Biochemist: How does our starting design, an 82-residue minibinder, sit on the lipoprotein carrier LolA?

Target: MKRRTFLFAGLLALLPVSAHADDALLKEIAARVADSPVLRAEFSQTKTLAAMRKPFRIAGHFTYARDAGVLWQVASPYTVRYLIDARGTVEIGPDGQRKARASREAAGAAQAGQIMQALLSADLAPLQSSFELKPVRGADRWHVTLTPRKAEVARHLEHITVAGNTAVEQVDIFEAGGDHTEIRFTAIERDTRLNDAETALFARPD

Starting design: MDEFRRFLSIFGGDPLVFFFAVALALGRREELERINREYPEDRENLRRGEAVFEAFRAEDDFDLDPEDERRLERYFRRELRR

The predicted pose of the binder on its target:
């Protein structure tokens, strides 16, 4: 009787502390990446296909506006702009022609935009229903690994990693087929408002 | 799922653009031109794929070894059936 009672107390003391530490670290990461009304950065994207050792390279710029969405602008080696908001995705070609790529699924109508916004802002808590999140405090940068919970998503995505300090600096996407995309962000700039050109782009008629 | 694939096509790069770049790396321009005549809506992505391939070719270590070419050939044939 006495030894069994102590074993119960010892077992309760072994309850998982790491789960509480992970949630606390996720909150610390979100707070450390100070959210601003507008975030701009240059990006370089390196895509390594599983079938190849030498990567393809793309570069550009993005604007994230908390109250409007994401403007993702490829500049090299080709030019295209993606406007991503709650209504879906619009592609804008080099001639300014718009092609709507809106989601038709009610539950997932803006899921692509929600994932991009969460990754760019490091406010990852909204993704916990779809992904298992494992944060790690590194020497210079924090890291978060996102592993899909649904088997349907896992057939296409192995995991995503996000890393940074006071801003998101790197995103890595590991596809189930072995393709790897690395996105590095530089020249990170915060602002309180969009400029006139950006405002005009986000004010689409759709 | 369509929204997740759209996320990947933006953040991970448009798979059609890279499909065209791979086909050009394999020397399959004539096959791409046939596809472009049949599916003119993909013409802009072909131009983007050409730009990606030209940038890729301009790097110092362009040449594919034979094993990489065989793996790319299997990838290309699989994606072409789509």
């Amino acid at each position: 009787m006495k030894r069994r009672t102590f074993l119960f107390a010892g077992l309760l003391a072994l309850l998982p502390v790491s789960a509480h530490a992970d949630d606390a670290l996720l909150k610390e990461i979100a707070a450390r990446v100070a959210d601003s009304p507008v975030l701009r950065a240059e990006f370089s994207q390196t895509k390594t296909l599983a079938a190849m050792r030498k990567p393809f390279r793309i570069a550009g710029h993005f604007t994230y506006a908390r109250d409007a969405g994401v403007l993702w602008q490829v500049a090299s080696p080709y030019t295209v702009r993606y406007l991503i908001d709650a209504r879906g995705t619009v592609e804008i070609g080099p001639d300014g022609q718009r092609k709507a790529r809106a989601s038709r699924e009610a539950a997932g109508a803006a899921q692509a935009g929600q994932i991009m916004q969460a990754l760019l802002s490091a406010d990852l808590a909204p993704l916990q229903s779809s992904f298992e999140l494992k944060p790690v405090r590194g020497a210079d940068r924090w890291h978060v690994t996102l592993t899909p919970r649904k088997a349907e998503v896992a057939r296409h995505l192995e995991h995503i990693t996000v890393a940074g300090n006071t801003a998101v600096e790197q995103v890595d996407i590991f596809e189930a087929g072995g393709d790897h995309t690395e996105i590095r962000f530089t020249a990170i700039e915060r602002d309180t408002r969009l400029n006139d050109a950006e405002t005009a782009l986000f004010a689409r008629p759709d | 799922m369509d929204e997740f694939r759209r996320f990947l096509s933006i953040f991970g790069g448009d798979p059609l653009v890279f499909f065209f770049a791979v086909a050009l790396a394999l020397g399959r321009r004539e096959e791409l031109e046939r596809i472009n005549r049949e599916y003119p809506e993909d013409r802009e992505n072909l131009r983007r794929g050409e730009a990606v391939f030209e940038a890729f070719r301009a790097e110092d270590d362009f040449d594919l070894d034979p094993e990489d070419e065989r793996r790319l050939e299997r990838y290309f044939r699989r994606e072409l059936r789509r």

Structural biologist: Binder helix 1 rests F4, F7, I10 and F11 against a hydrophobic target surface including W72, M116 and I173. Helices 2 and 4 meet target F56, and helix 5 meets the target's A51–R53 loop. All structures and binding outcomes here are computed, not measured.

Biochemist: Round 1 is M1E+F18S. Binder M1 touches target E152, and F18 touches target K47, F56 and I58. Does the pair make binding less effective?

Structural biologist: No, it is predicted to be about equally effective, so the start remains the incumbent, our best so far. E1 has no steady partner and S18 only grazes the target, suggesting both old side chains are dispensable.

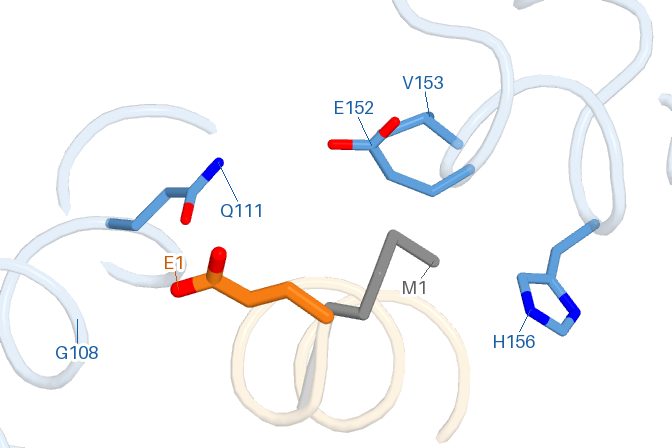
M1E near target E152, V153 and H156, with the old side chain gray, the new one orange and target residues blue. In every panel, a dashed line is a polar contact in that particular model; some don't hold up in repeat predictions, and the text doesn't count them.

Biochemist: In V17F+V52A, binder V17 grazes target Y78, while V52 rests on target F56, P77 and Y78. Might this variant bind more poorly?

Structural biologist: Yes, far poorer binding is expected, with no reliable placement. Lost packing at 52 or crowding at 17 could be responsible.

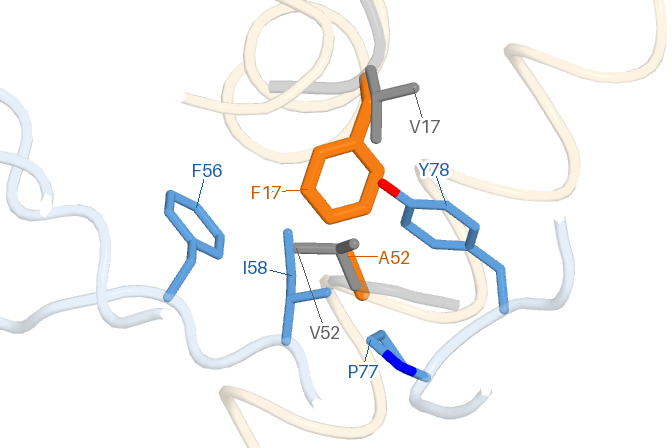
V52A and V17F with target F56, I58, P77 and Y78.

Biochemist: Binder R5 skims target H156, and F11 nestles among target W72, M116, L119, L120, I173 and I183. Should R5A+F11Y leave binding intact, or change it?

Structural biologist: Change it, for the worse, by prediction. A5 touches target H156, but Y11 keeps its packing only with W72 and M116. Its hydroxyl probably suits this greasy pocket poorly.

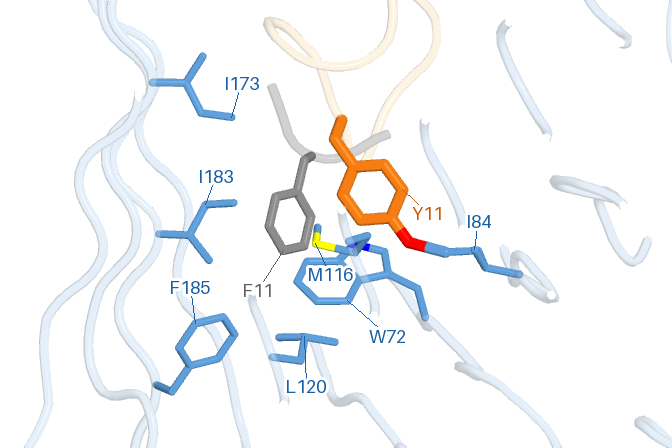
F11Y among target W72, M116, L120 and I173.

Biochemist: Binder V52 contacts target F56, P77 and Y78, and D68 forms a salt bridge with target R53. Does V52L+D68E lose or gain affinity?

Structural biologist: It gains predicted affinity and becomes the incumbent. L52 touches target F56 and P77. E68 keeps the bridge and hydrogen-bonds to R53's backbone, while binder R71 bonds to target A51's backbone. Longer reach may help at either position.

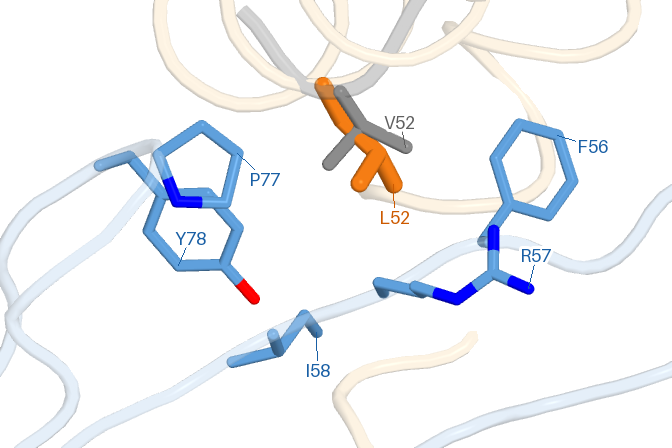
V52L beside target F56, P77 and Y78.

Biochemist: Binder I10 lies against target I84 and M116, and A21 against target F56. If the incumbent acquires I10F+A21F, which way does binding move?

Structural biologist: Downward, the models suggest. F21 adds target M52, but F10 trades its hydrophobic partners for target T89. The ring may be too bulky for isoleucine's niche.

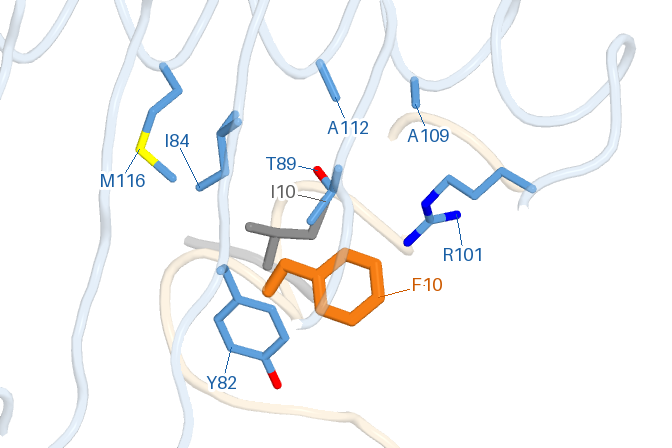
I10F near target I84, T89 and M116.

Biochemist: Binder F7 and F11 share target M116, L119 and I173, G12's backbone bonds to target Q45 and K47, and L52 touches target F56 and P77. Frankly, is F7E+F11M+G12L+L52K bad news?

Structural biologist: Yes, predicted binding suffers greatly, and no dependable complex emerges. Burying charges at 7 and 52 is a plausible cause, though no substitution is isolated.

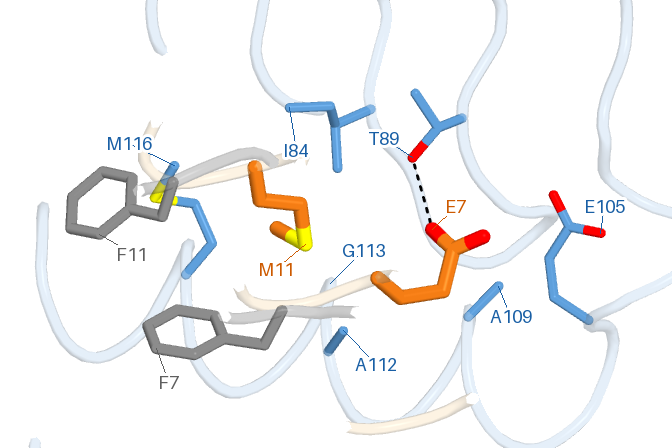
F11M and F7E with target I84, A112 and M116.

Biochemist: Binder E3 touches target G108 and Q111, L52 target F56 and P77, and F62 target K54, while D65 pairs with target R53. Does E3Q+L52E+F62V+D65A make the binder less effective?

Structural biologist: Yes, far less in the prediction, which leaves its placement uncertain. Charge at 52 is again a suspect, as is removing the salt bridge.

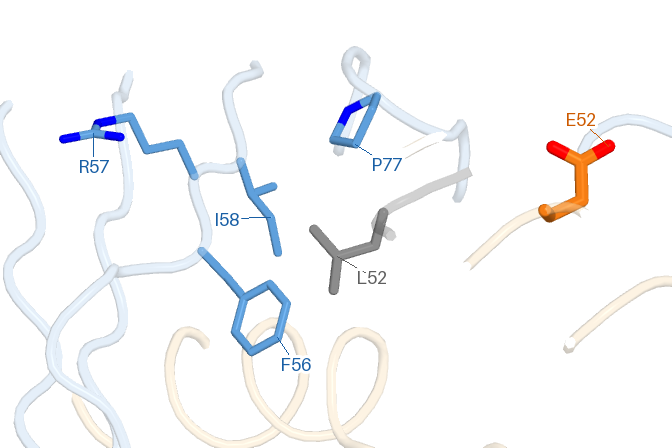
L52E near target F56 and P77, with the variant laid onto the earlier design's pose.

Biochemist: Binder F18 contacts target K47, F56 and I58, and E68 holds target R53. Might F18Y+E68T bind more poorly?

Structural biologist: No, similar binding is expected, and the incumbent stays. Y18 hydrogen-bonds to target Q45, while T68 lets go of R53. These may cancel, or both may matter little.

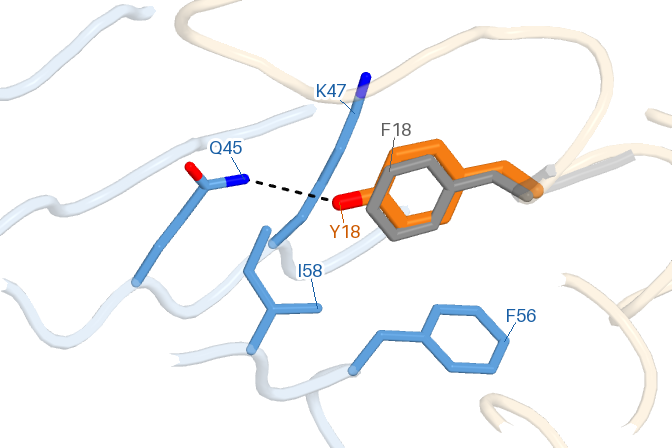
F18Y beside target Q45, K47, F56 and I58.

Biochemist: Binder F7 sits among target A112, I115, M116, L119, I160 and I173, and L72 meets target A51 and M52. Should I expect F7P+L72F to change binding?

Structural biologist: Yes, modelled binding worsens. The binder shifts, and although F72 adds target L49, P7 has no stable contact. Proline removes a large anchor and probably disturbs helix 1.

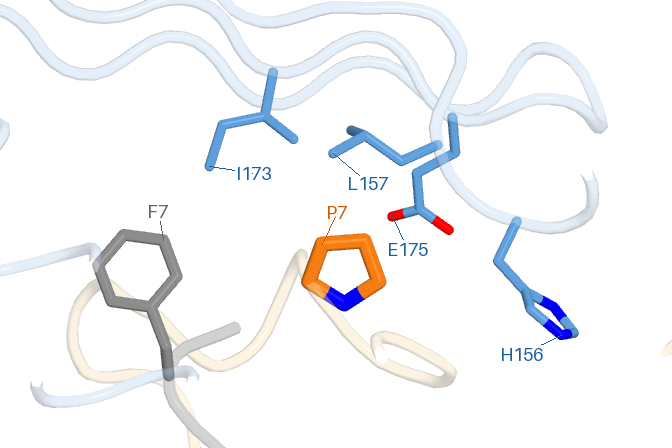
F7P near target L157 and I173, with the old binder laid onto the new pose.

Biochemist: Binder F11 occupies the target's W72 pocket, and E59 engages target K54 and R57. Does F11L+E59L lose or gain affinity?

Structural biologist: It loses predicted affinity. L11 makes a backbone bond to target Q45 but misses L119 and L120. L59 still touches target K54 but loses that hydrogen bond and the R57 salt bridge. An underfilled pocket or the polar losses could explain it.

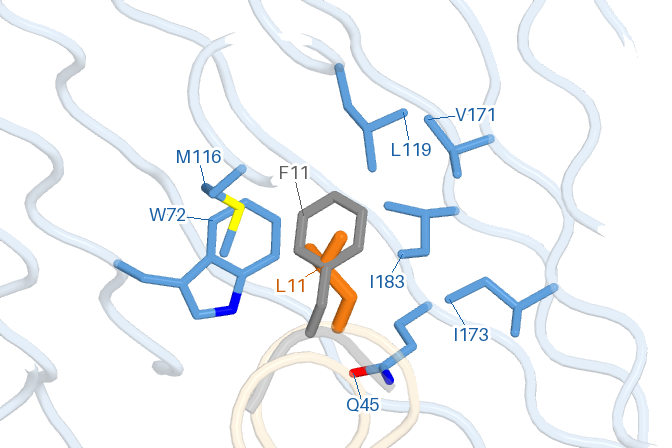
F11L among target W72, M116, L119 and I183.

Biochemist: Binder M1 brushes target E152, and binder F56 lies along target M52, K54, P55 and F56. With M1F+F56I, where would binding move?

Structural biologist: Probably nowhere: the prediction is about flat, so the incumbent stays. F1 rests on target E152, and I56 retains target K54 and F56. A smaller hydrophobe seems adequate at 56.

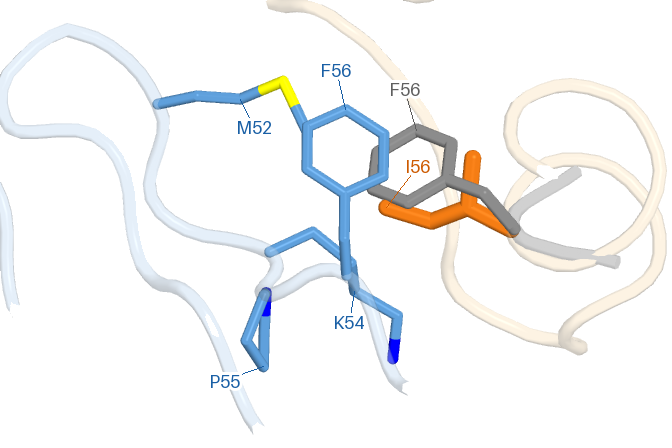
F56I beside target M52, K54, P55 and F56.

Biochemist: Binder R6 presses against the similarly charged target R104, and E68 holds target R53. Is R6F+E68D bad news?

Structural biologist: Yes, computed binding suffers. F6 touches target T89, R101, A109 and A112, and D68 keeps the salt bridge without the backbone bond. Round 8 tolerates losing both interactions at 68, so the contacts don't clearly explain this.

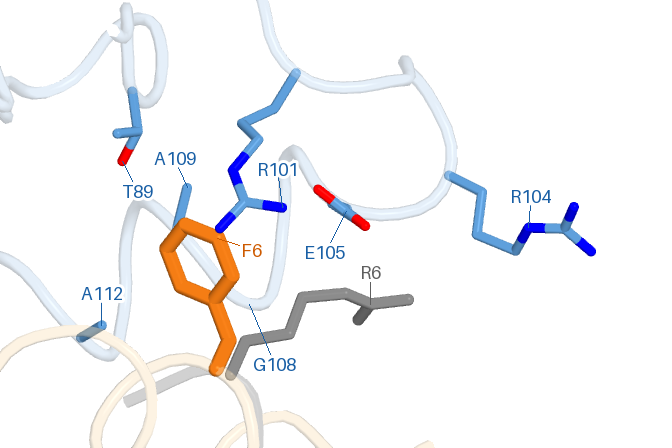
R6F near target T89, R101, R104 and A112.

Biochemist: Binder R6 still adjoins target R104, and D61 grazes target K54. Does R6E+D61G render the binder less effective?

Structural biologist: No, it is predicted to be more effective and becomes the incumbent. E6 hydrogen-bonds to target T89 and forms a salt bridge with R101, which binder S9 and D14 also engage. G61 makes a backbone bond to target K54. Replacing repulsion with attraction probably helps, though the glycine may contribute.

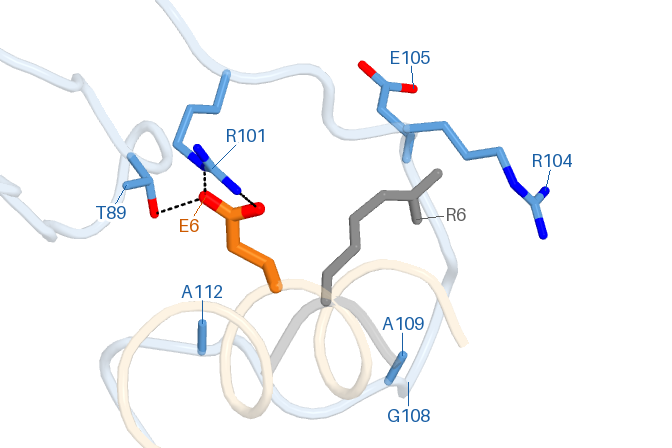
R6E near target T89, R101 and R104.

Biochemist: Binder G12 bonds to target Q45 and K47, and binder F56 lines the target's M52–F56 stretch. Might G12P+F56L bind more poorly?

Structural biologist: No, binding is expected to be similar, leaving the incumbent in place. P12 contacts target F43, Q45, I58, W72 and Y82, and L56 retains target M52, K54 and F56. New packing may offset the lost hydrogen bonds.

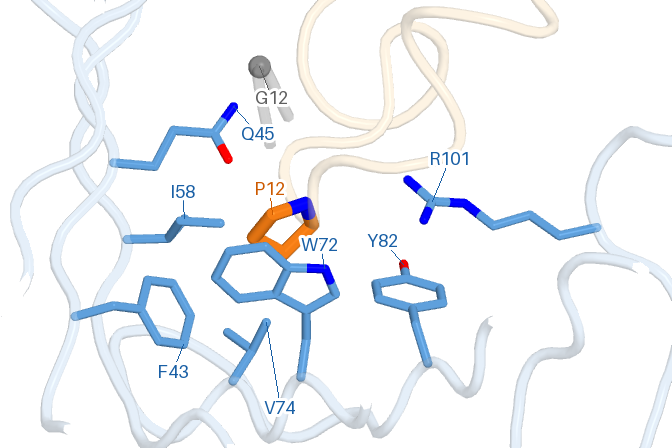
G12P near target F43, Q45 and W72, with the old binder laid onto the new pose.

Biochemist: Binder E3 touches target Q111, S9 bonds to target R101, F18 meets target K47 and F56, and A25 has no steady partner. Should E3P+S9R+F18I+A25L leave binding intact, or change it?

Structural biologist: Change it, for the better, by prediction, giving a new incumbent. P3 adds target G108. R9 bonds to target Y82 and pairs with E91, despite nearby R101. I18 adds target L49, and L25 reaches target M52 and F56. Broader packing and the new polar contacts may share the credit.

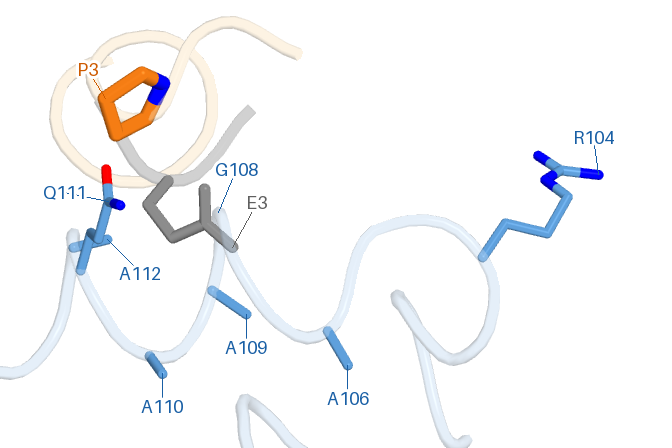
E3P beside target G108, A109 and Q111.

Biochemist: Binder E44 and Y75 only skim target P94 and D179, respectively. Does E44L+Y75L lose or gain affinity?

Structural biologist: Neither appreciably, as modelled, so the incumbent stays. L44 settles against target P94, and L75 has no lasting contact. Both positions seem peripheral.

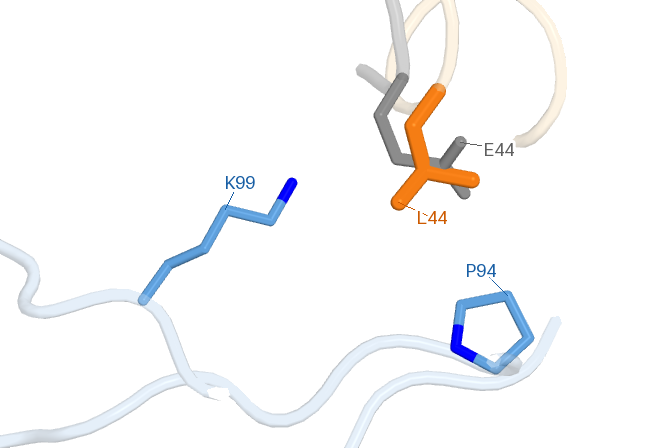
E44L near target P94 and K99.

Biochemist: Which design is best overall?

Structural biologist: The round 15 design, carrying E3P+R6E+S9R+F18I+A25L+V52L+D61G+D68E. It is predicted to bind far better than the start, with a confidently modelled interface.

Final design: MDPFREFLRIFGGDPLVIFFAVALLLGRREELERINREYPEDRENLRRGEALFEAFRAEDGFDLDPEEERRLERYFRRELRR

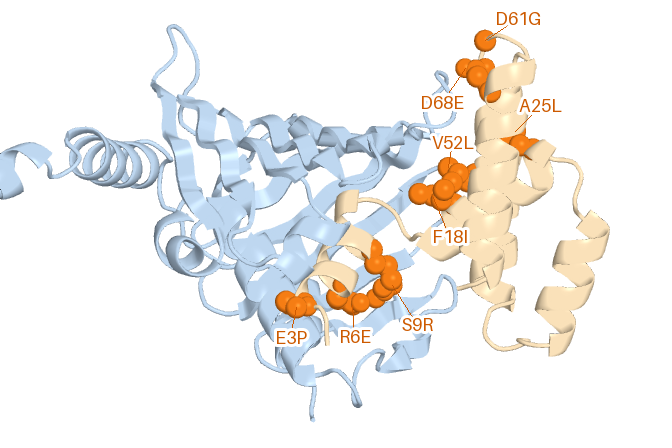
The whole final complex, with the target pale blue, the binder pale orange and side chains that differ from the start as orange spheres.

Biochemist: What does this target want from a binder?

Structural biologist: The predictions favor phenylalanines at binder positions 7 and 11 and isoleucine at 10, filling the hydrophobic site around target M116. They also favor leucine at binder 52 against target F56 and P77, supported by leucine at 25. Around those patches, the favored design matches charges: binder E6 points toward target T89 near R101, R9 pairs with target E91, and acidic residues at 59, 65 and 68 meet target R57 and R53. Binder positions 1, 18 and 56 appear more forgiving.

Since substitutions always come in groups, individual preferences are inferences. Still, the predictions argue against charge or proline at 7, a bulky ring at 10, a hydroxyl or smaller side chain at 11, and alanine or charge at 52.